# Reading a nanobody's interface with a PqqD family protein

The target is a PqqD family protein from Pseudomonadota, possibly one domain of it. Its binding site combines helices, strands and loop residues, with acidic side chains beside hydrophobic ones.

Target sequence: MDGFMNAVTRFHRPRWVIARVIDDKTVLYQADSGEVFYLEGTAVAMWRWIAERDDFTMDDLAQAMSAAFAGDPDQMRAEIKTFIDDLVEQSLLHIGEAAACR

Starting nanobody, the binder: EVQLQASGGGLVQPGGSLRLSCAASGIRFGSYTFSWYRQAPGKQREVVATILPSGSTNYQDSVEGRFTISRDMAKNTVYLQMNSLKPEDTAVYFCNARHIHFKGREYWGQGTQVTVSS

This is the structural model for those sequences.
Amino acid sequence: MDGFMNAVTRFHRPRWVIARVIDDKTVLYQADSGEVFYLEGTAVAMWRWIAERDDFTMDDLAQAMSAAFAGDPDQMRAEIKTFIDDLVEQSLLHIGEAAACR
Amino acid sequence: EVQLQASGGGLVQPGGSLRLSCAASGIRFGSYTFSWYRQAPGKQREVVATILPSGSTNYQDSVEGRFTISRDMAKNTVYLQMNSLKPEDTAVYFCNARHIHFKGREYWGQGTQVTVSS
């Protein structure tokens, strides 16, 4: 079932993704594809939180964003899922356990 | 490959209706804000209607109440229902998709001509 990938699934940043903060902008570079991604809006805050951790679950991020931002909880969770899916699609995040401290 | 295919334009009398369609392929539909723009001869391209991933909509004042933007998530298609058309609505209409998280990741469809002639 597609839904079981949500709350218990762990995500981590692959080592070939490079992040730069330039003039308060967040730029991600995927070294394998050569693509550059310019984050904007709530994506900047979400990535900043992700960058401080070795791995995380969707619930971890949702909890952090709910504490930091007011708004409809269901809409926020949908946006977080969309963001995570977008990052995984572009290989800016990977699915899997960081079983050892990576 | 991302493609936006706009269609549904044509010639219509004042007071008539048209429905434009914008079929999107190669994207995760919920990751984009979709807009319809129009450009009349000799004028700058202007936004007409926008629909966000939440379903929230915004309209240019001159079309509010007459035009309705909508989407079918299952068909990856955005629509513009245009009612009570006026000659000043004559323009080439373009659909646009802008990624909500990645700045500058934006796609345009080819234009479809709408002509309102008395």

Numbering runs sequentially along each chain, without an antibody scheme. Every structure and binding effect here is computed, not measured. Each variant is made from the baseline, the best design so far, and compared with it.

## Variant 1: His99→Lys + His101→Val

Is binding up, down or flat after His99→Lys + His101→Val?

Prediction: Down, sharply. Both CDR3 histidines hydrogen-bond to target Asp86 in the baseline, and His101 also rests against Ala43, Thr82 and Phe83. The variant cannot be placed reliably, and either edit could be responsible.

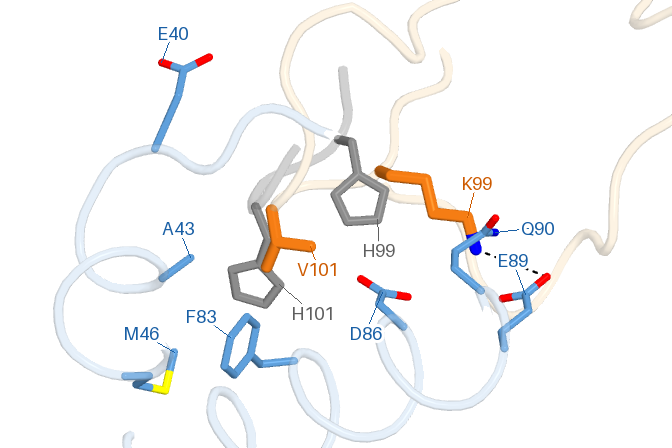
His99→Lys + His101→Val near target Glu40, Phe83 and Asp86, with old side chains gray, new ones orange and target residues blue. These views use one predicted model apiece and draw its polar contacts as dashes; the text goes by what most predictions agree on, which may be fewer bonds.

## Variant 2: Arg28→Tyr

Does Arg28→Tyr compromise binding?

Prediction: Yes, severely. In CDR1, Arg28 forms salt bridges with target Asp86 and Glu89 and hydrogen-bonds to the Asp85 backbone. Tyrosine has no positive charge to offer this acidic patch, which may explain why no dependable binding mode emerges.

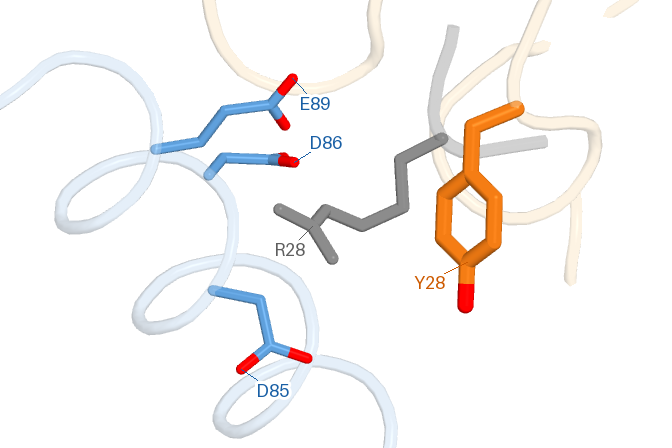
Arg28→Tyr beside target Asp85, Asp86 and Glu89.

## Variant 3: Lys103→Glu

Up, down or flat: how does Lys103→Glu affect binding?

Prediction: Up. In CDR3, Lys103 sits close to another positive charge, target Lys25. Glutamate turns that likely repulsion into a salt bridge and keeps the backbone hydrogen bond with target Tyr38. The gain apparently outweighs having the negative target Glu40 nearby. Glu103 joins the baseline.

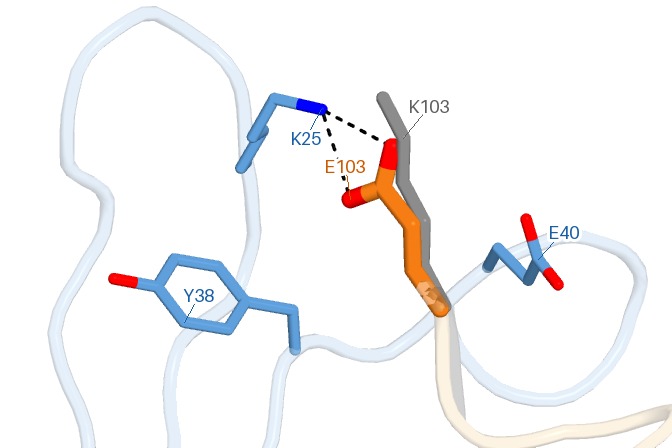
Lys103→Glu among target Lys25, Tyr38 and Glu40.

## Variant 4: Arg28→His

Is binding gained or reduced with Arg28→His?

Prediction: Reduced. Histidine touches and hydrogen-bonds to target Glu89, but arginine's salt bridges and its contact with Asp85 disappear. A shorter, mostly neutral side chain seems only a partial substitute.

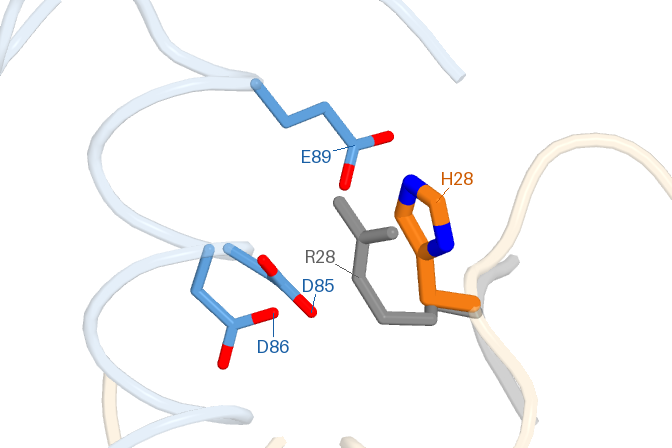
Arg28→His facing target Asp85, Asp86 and Glu89.

## Variant 5: Glu103→Thr

Before ordering Glu103→Thr, ask: does it hurt binding?

Prediction: Yes, binding suffers. Threonine keeps the contacts with target Tyr38 and Glu40 but gives up the Lys25 salt bridge. Binder His101 also loses its backbone bond with Glu40. The opposite charge at 103 therefore appears useful in itself.

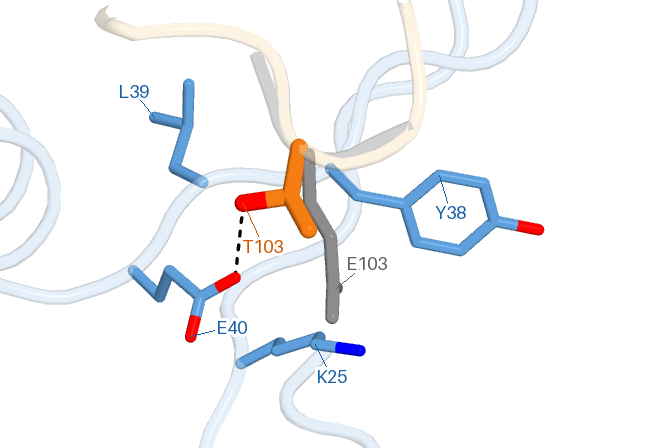
Glu103→Thr near target Lys25, Tyr38 and Glu40.

## Variant 6: Ser31→Ile

After Ser31→Ile, is binding up, down or flat?

Prediction: Far down. Ser31 in CDR1 hydrogen-bonds to target Asp86. Isoleucine cannot make that side-chain bond and probably crowds the carboxylate with nonpolar bulk. The modelled complex becomes uncertain.

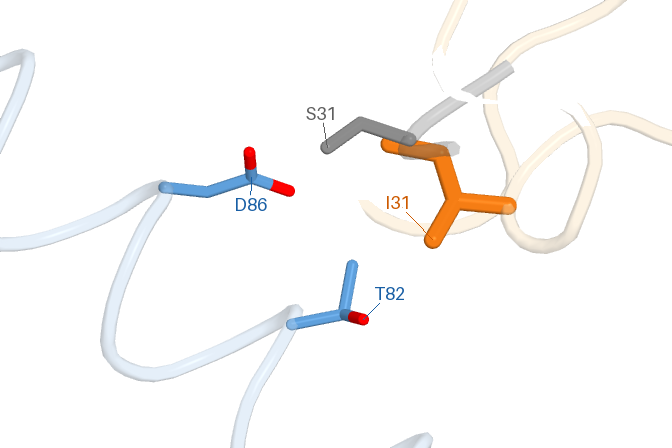
Ser31→Ile with target Thr82 and Asp86.

## Variant 7: His101→Phe

Does His101→Phe compromise binding relative to the baseline?

Prediction: No, it improves it. Phenylalanine keeps the backbone bond with target Glu40 and the contacts with Ala43, Thr82 and Phe83, and adds Met46 and Glu79. Histidine's hydrogen bond to Asp86 goes, as does binder Arg28's to the Asp85 backbone. Filling this largely hydrophobic pocket seems worth more than those bonds. Phe101 is carried forward.

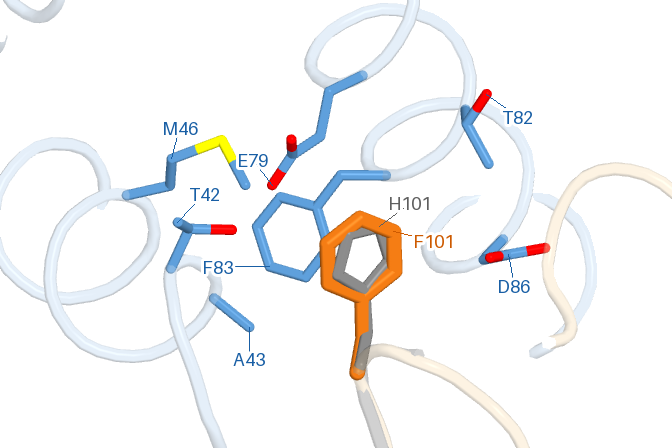
His101→Phe amid target Ala43, Met46, Thr82 and Phe83.

## Variant 8: Gly30→Thr + Ile100→Gln

Which way does Gly30→Thr + Ile100→Gln move binding: up, down or neither?

Prediction: Up. In CDR1, Gly30 only grazes target Thr82, whereas Thr30 hydrogen-bonds to it. In CDR3, Ile100 brushes target Glu40, and Gln100 lightly touches Glu79 and Thr82 as well. The new bond is a plausible cause, but neither edit is tested alone. Both enter the baseline.

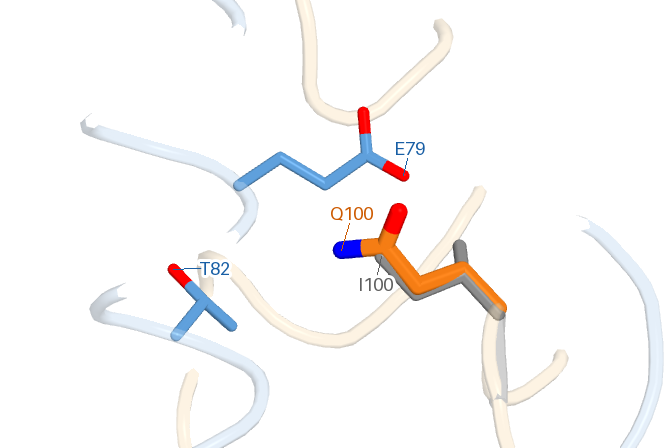
Ile100→Gln next to target Glu79 and Thr82.

## Variant 9: Arg28→Tyr + Glu103→Asp

With Arg28→Tyr + Glu103→Asp, is binding gained or reduced?

Prediction: Greatly reduced. Arg28's salt bridges to target Asp86 and Glu89 are removed, while the acid reaching for target Lys25 is shortened. No trustworthy arrangement results. Tyr28 alone has a similar effect on the starting design, so this says little about Asp103.

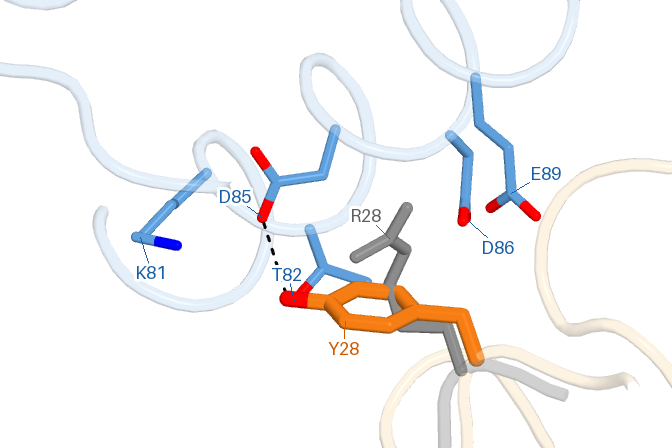
Arg28→Tyr near target Asp85, Asp86 and Glu89.

## Variant 10: Phe101→Arg

Would ordering Phe101→Arg cost any binding?

Prediction: Yes, a great deal. Phe101 nestles against target Ala43, Met46 and Phe83, where a charged group is probably costly to bury, even with acids close by. The arginine variant finds no convincing placement.

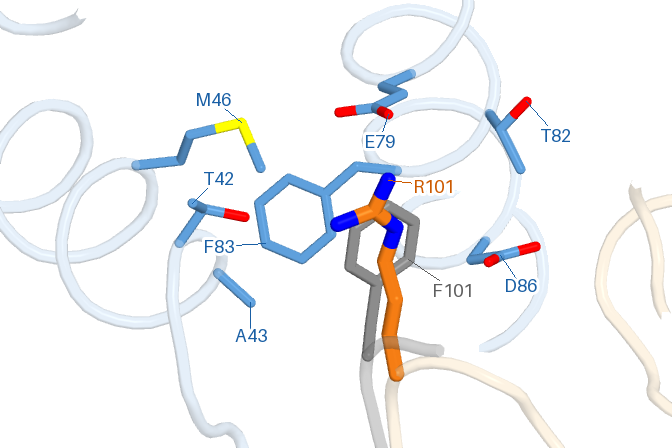
Phe101→Arg near target Ala43, Met46, Glu79 and Phe83.

## Variant 11: Phe102→Gly

Is binding up, down or flat after Phe102→Gly?

Prediction: Down, steeply. Phe102 in CDR3 lies against target Phe37, Leu39, Asp86, Leu87, Gln90 and Leu92. Glycine presumably leaves this mostly nonpolar pocket empty and loosens the loop. The binder's position becomes unreliable.

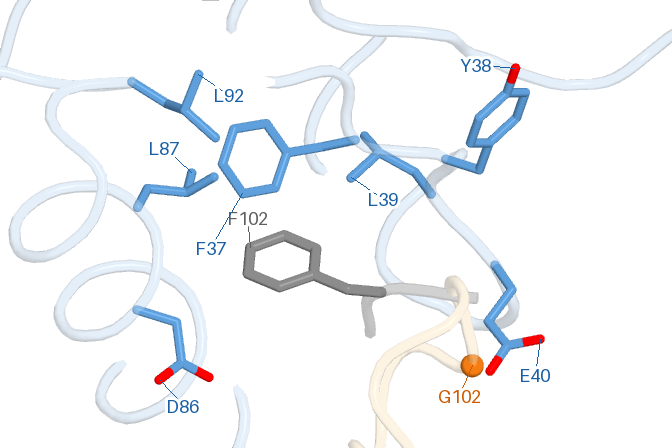
Phe102→Gly, with the variant overlaid on the earlier design's pose, near target Phe37, Leu39, Leu87 and Leu92.

## Variant 12: Phe101→Trp + Phe102→Ile

Does Phe101→Trp + Phe102→Ile compromise binding?

Prediction: Yes, badly. Trp101 shifts toward target Phe37 and Leu39, formerly Phe102's neighbors, and its backbone bonds with Tyr38 instead of Glu40. Ile102 touches only Phe37 and Gln90. Binder Glu103 loses its Lys25 salt bridge and Tyr38 backbone bond. The loop appears to slip out of register, though neither edit can be singled out.

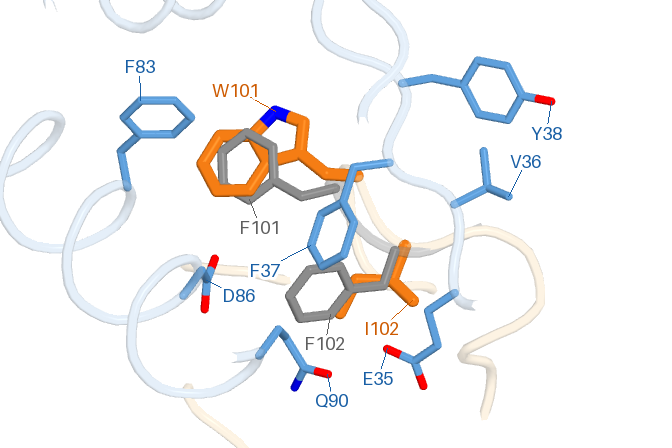
Phe101→Trp + Phe102→Ile, with the old binder overlaid on the new pose, near target Phe37, Tyr38 and Phe83.

## Variant 13: Phe102→Asn + Arg105→Leu

Up, down or flat: what does Phe102→Asn + Arg105→Leu do to binding?

Prediction: Far down. A small polar group replaces the ring in the target's leucine-lined pocket. Meanwhile, CDR3 loses Arg105, which forms a salt bridge with target Glu35 and leans on Phe37. No credible complex emerges. The glycine result makes position 102 a suspect, without isolating it.

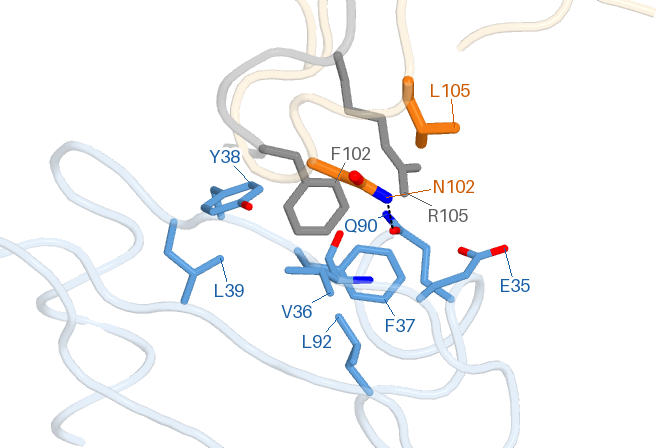
Phe102→Asn + Arg105→Leu near target Glu35, Phe37, Leu39 and Leu92.

## Variant 14: Ser54→Tyr

Is binding gained or reduced with Ser54→Tyr?

Prediction: Reduced. Ser54 in CDR2 touches target Gln75. Tyrosine keeps that contact and adds Glu79, while binder Glu103 settles against target Lys25. These added contacts do not explain the decline.

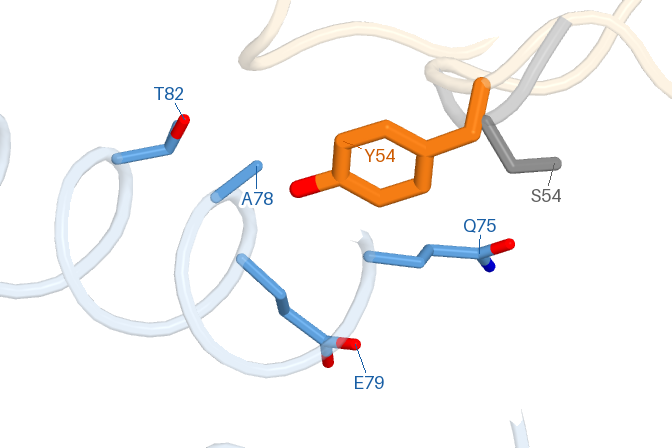
Ser54→Tyr alongside target Gln75 and Glu79.

## Variant 15: Phe101→Tyr

Before Phe101→Tyr goes on an order sheet, does it hurt binding?

Prediction: Yes, it does. Tyrosine keeps most of the ring's contacts and hydrogen-bonds to the backbone of target Glu79, while binder Arg105 loses touch with target Phe37. The new bond may not repay the cost of fitting a hydroxyl into this pocket.

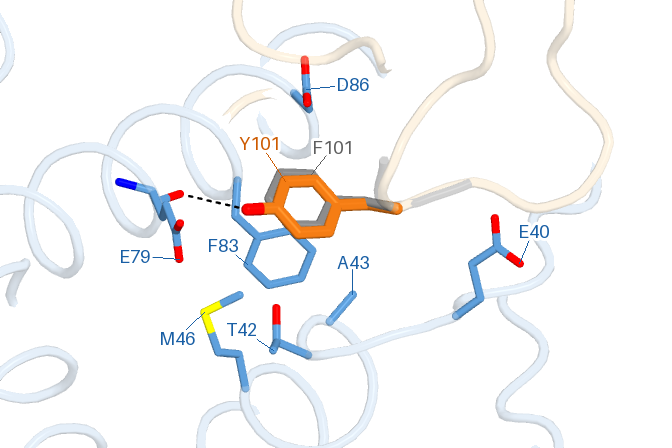
Phe101→Tyr among target Met46, Glu79 and Phe83.

## Variant 16: Arg28→Asp

After Arg28→Asp, is binding up, down or flat?

Prediction: Down, by a wide margin. The salt bridges give way to a negative charge near target Asp86, a likely repulsion. Binder Thr30 also loses its hydrogen bond to target Thr82, suggesting that the disturbance spreads along CDR1.

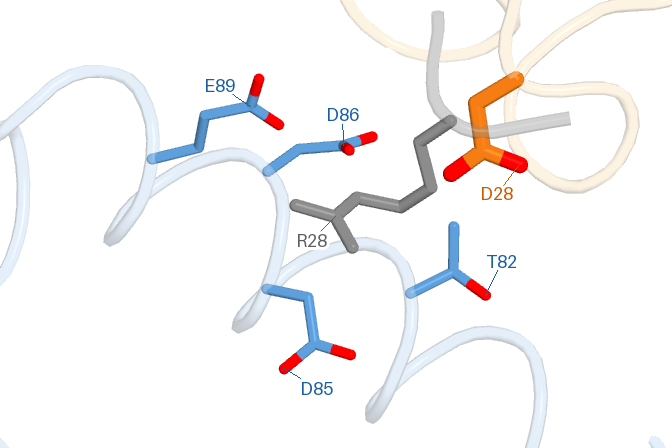
Arg28→Asp near target Thr82, Asp85, Asp86 and Glu89.

## Variant 17: Arg28→Gly + Ser54→Thr

Does Arg28→Gly + Ser54→Thr compromise binding?

Prediction: Yes, heavily. Gly28 makes no lasting contact with the target, and binder Thr30 again loses its bond to Thr82. Thr54 touches target Gln75 just as serine does. Losing arginine is the likelier cause, although the threonine edit is never tested alone.

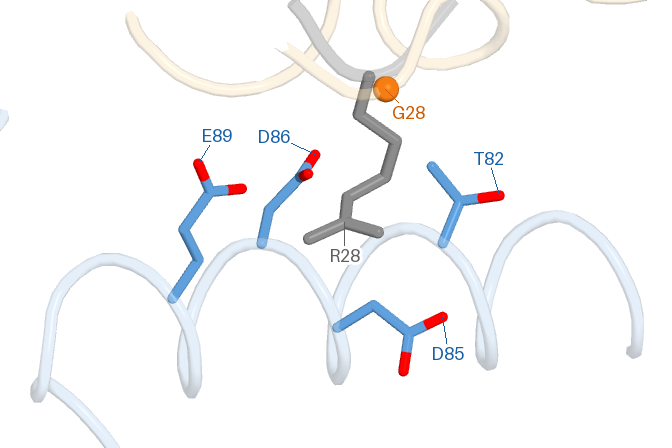
Arg28→Gly near target Asp85, Asp86 and Glu89.

## Variant 18: Arg105→Thr

Up, down or flat: how does Arg105→Thr affect binding?

Prediction: Roughly flat. Threonine gives up the salt bridge with target Glu35 and the contact with Phe37, with no stable replacement. Perhaps that bridge gains little over each charge's interaction with water. The baseline keeps Arg105.

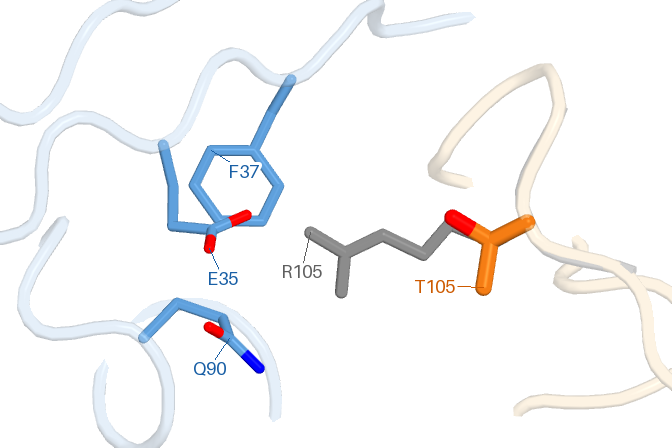
Arg105→Thr near target Glu35, Phe37 and Gln90.

## Variant 19: Phe101→Trp

Is binding gained or reduced with Phe101→Trp?

Prediction: Much reduced. Tryptophan still touches target Ala43, Glu79 and Phe83 and adds Asp86, but loses Met46, Thr82 and the Glu40 backbone bond. Binder Thr30's hydrogen bond goes too, though Glu103 moves against target Lys25. The double ring seems too large to sit as phenylalanine does.

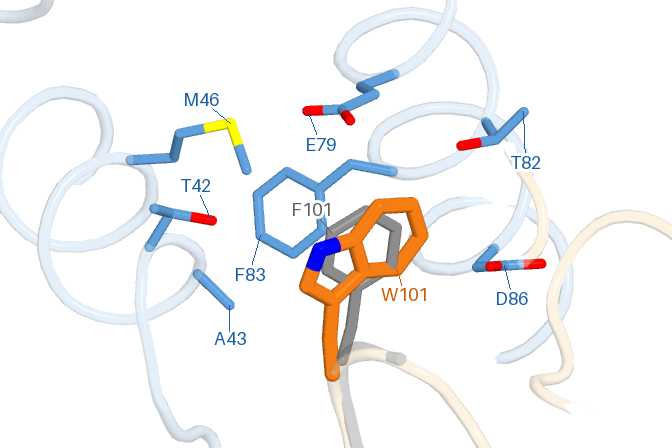
Phe101→Trp amid target Ala43, Met46, Phe83 and Asp86.

## What this target wants from a binder

The best design is variant 8, carrying Gly30→Thr + Ile100→Gln + His101→Phe + Lys103→Glu. It is predicted to bind far better than the start, with a confidently modelled interface.

Final sequence: EVQLQASGGGLVQPGGSLRLSCAASGIRFTSYTFSWYRQAPGKQREVVATILPSGSTNYQDSVEGRFTISRDMAKNTVYLQMNSLKPEDTAVYFCNARHQFFEGREYWGQGTQVTVSS

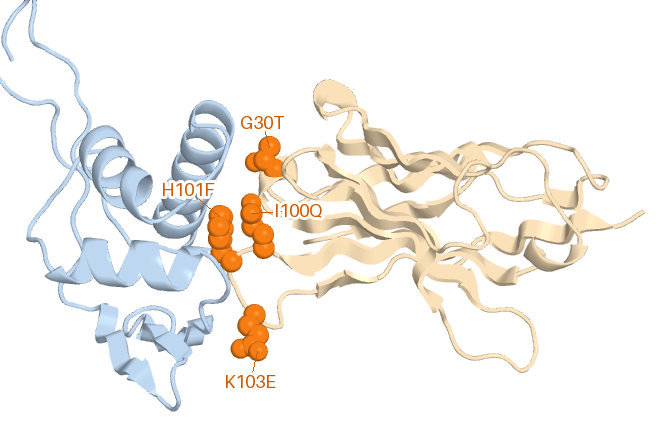
The final complex, with the target pale blue, the binder pale orange and side chains that differ from the start as orange spheres.

The predictions favor neighboring phenylalanines in CDR3: binder Phe101 against target Ala43, Met46 and Phe83, and Phe102 against Phe37, Leu39, Leu87 and Leu92. Backbone hydrogen bonds with target Glu40 and Tyr38 flank this pair.

Around that core, they favor complementary charges, with binder Arg28 facing target Asp86 and Glu89, and Glu103 facing Lys25. Binder Ser31 and His99 supply hydrogen bonds to Asp86, although His99 is never changed alone. Thr30 and Gln100 are favored as a pair, while Arg105 can give way to threonine.

The predictions argue against losing the positive charge at binder position 28, putting bulk at 31 or 54, and placing lysine or threonine at 103. Above all, they favor preserving the core, with no charge, hydroxyl or larger ring at 101 and no loss of the ring at 102.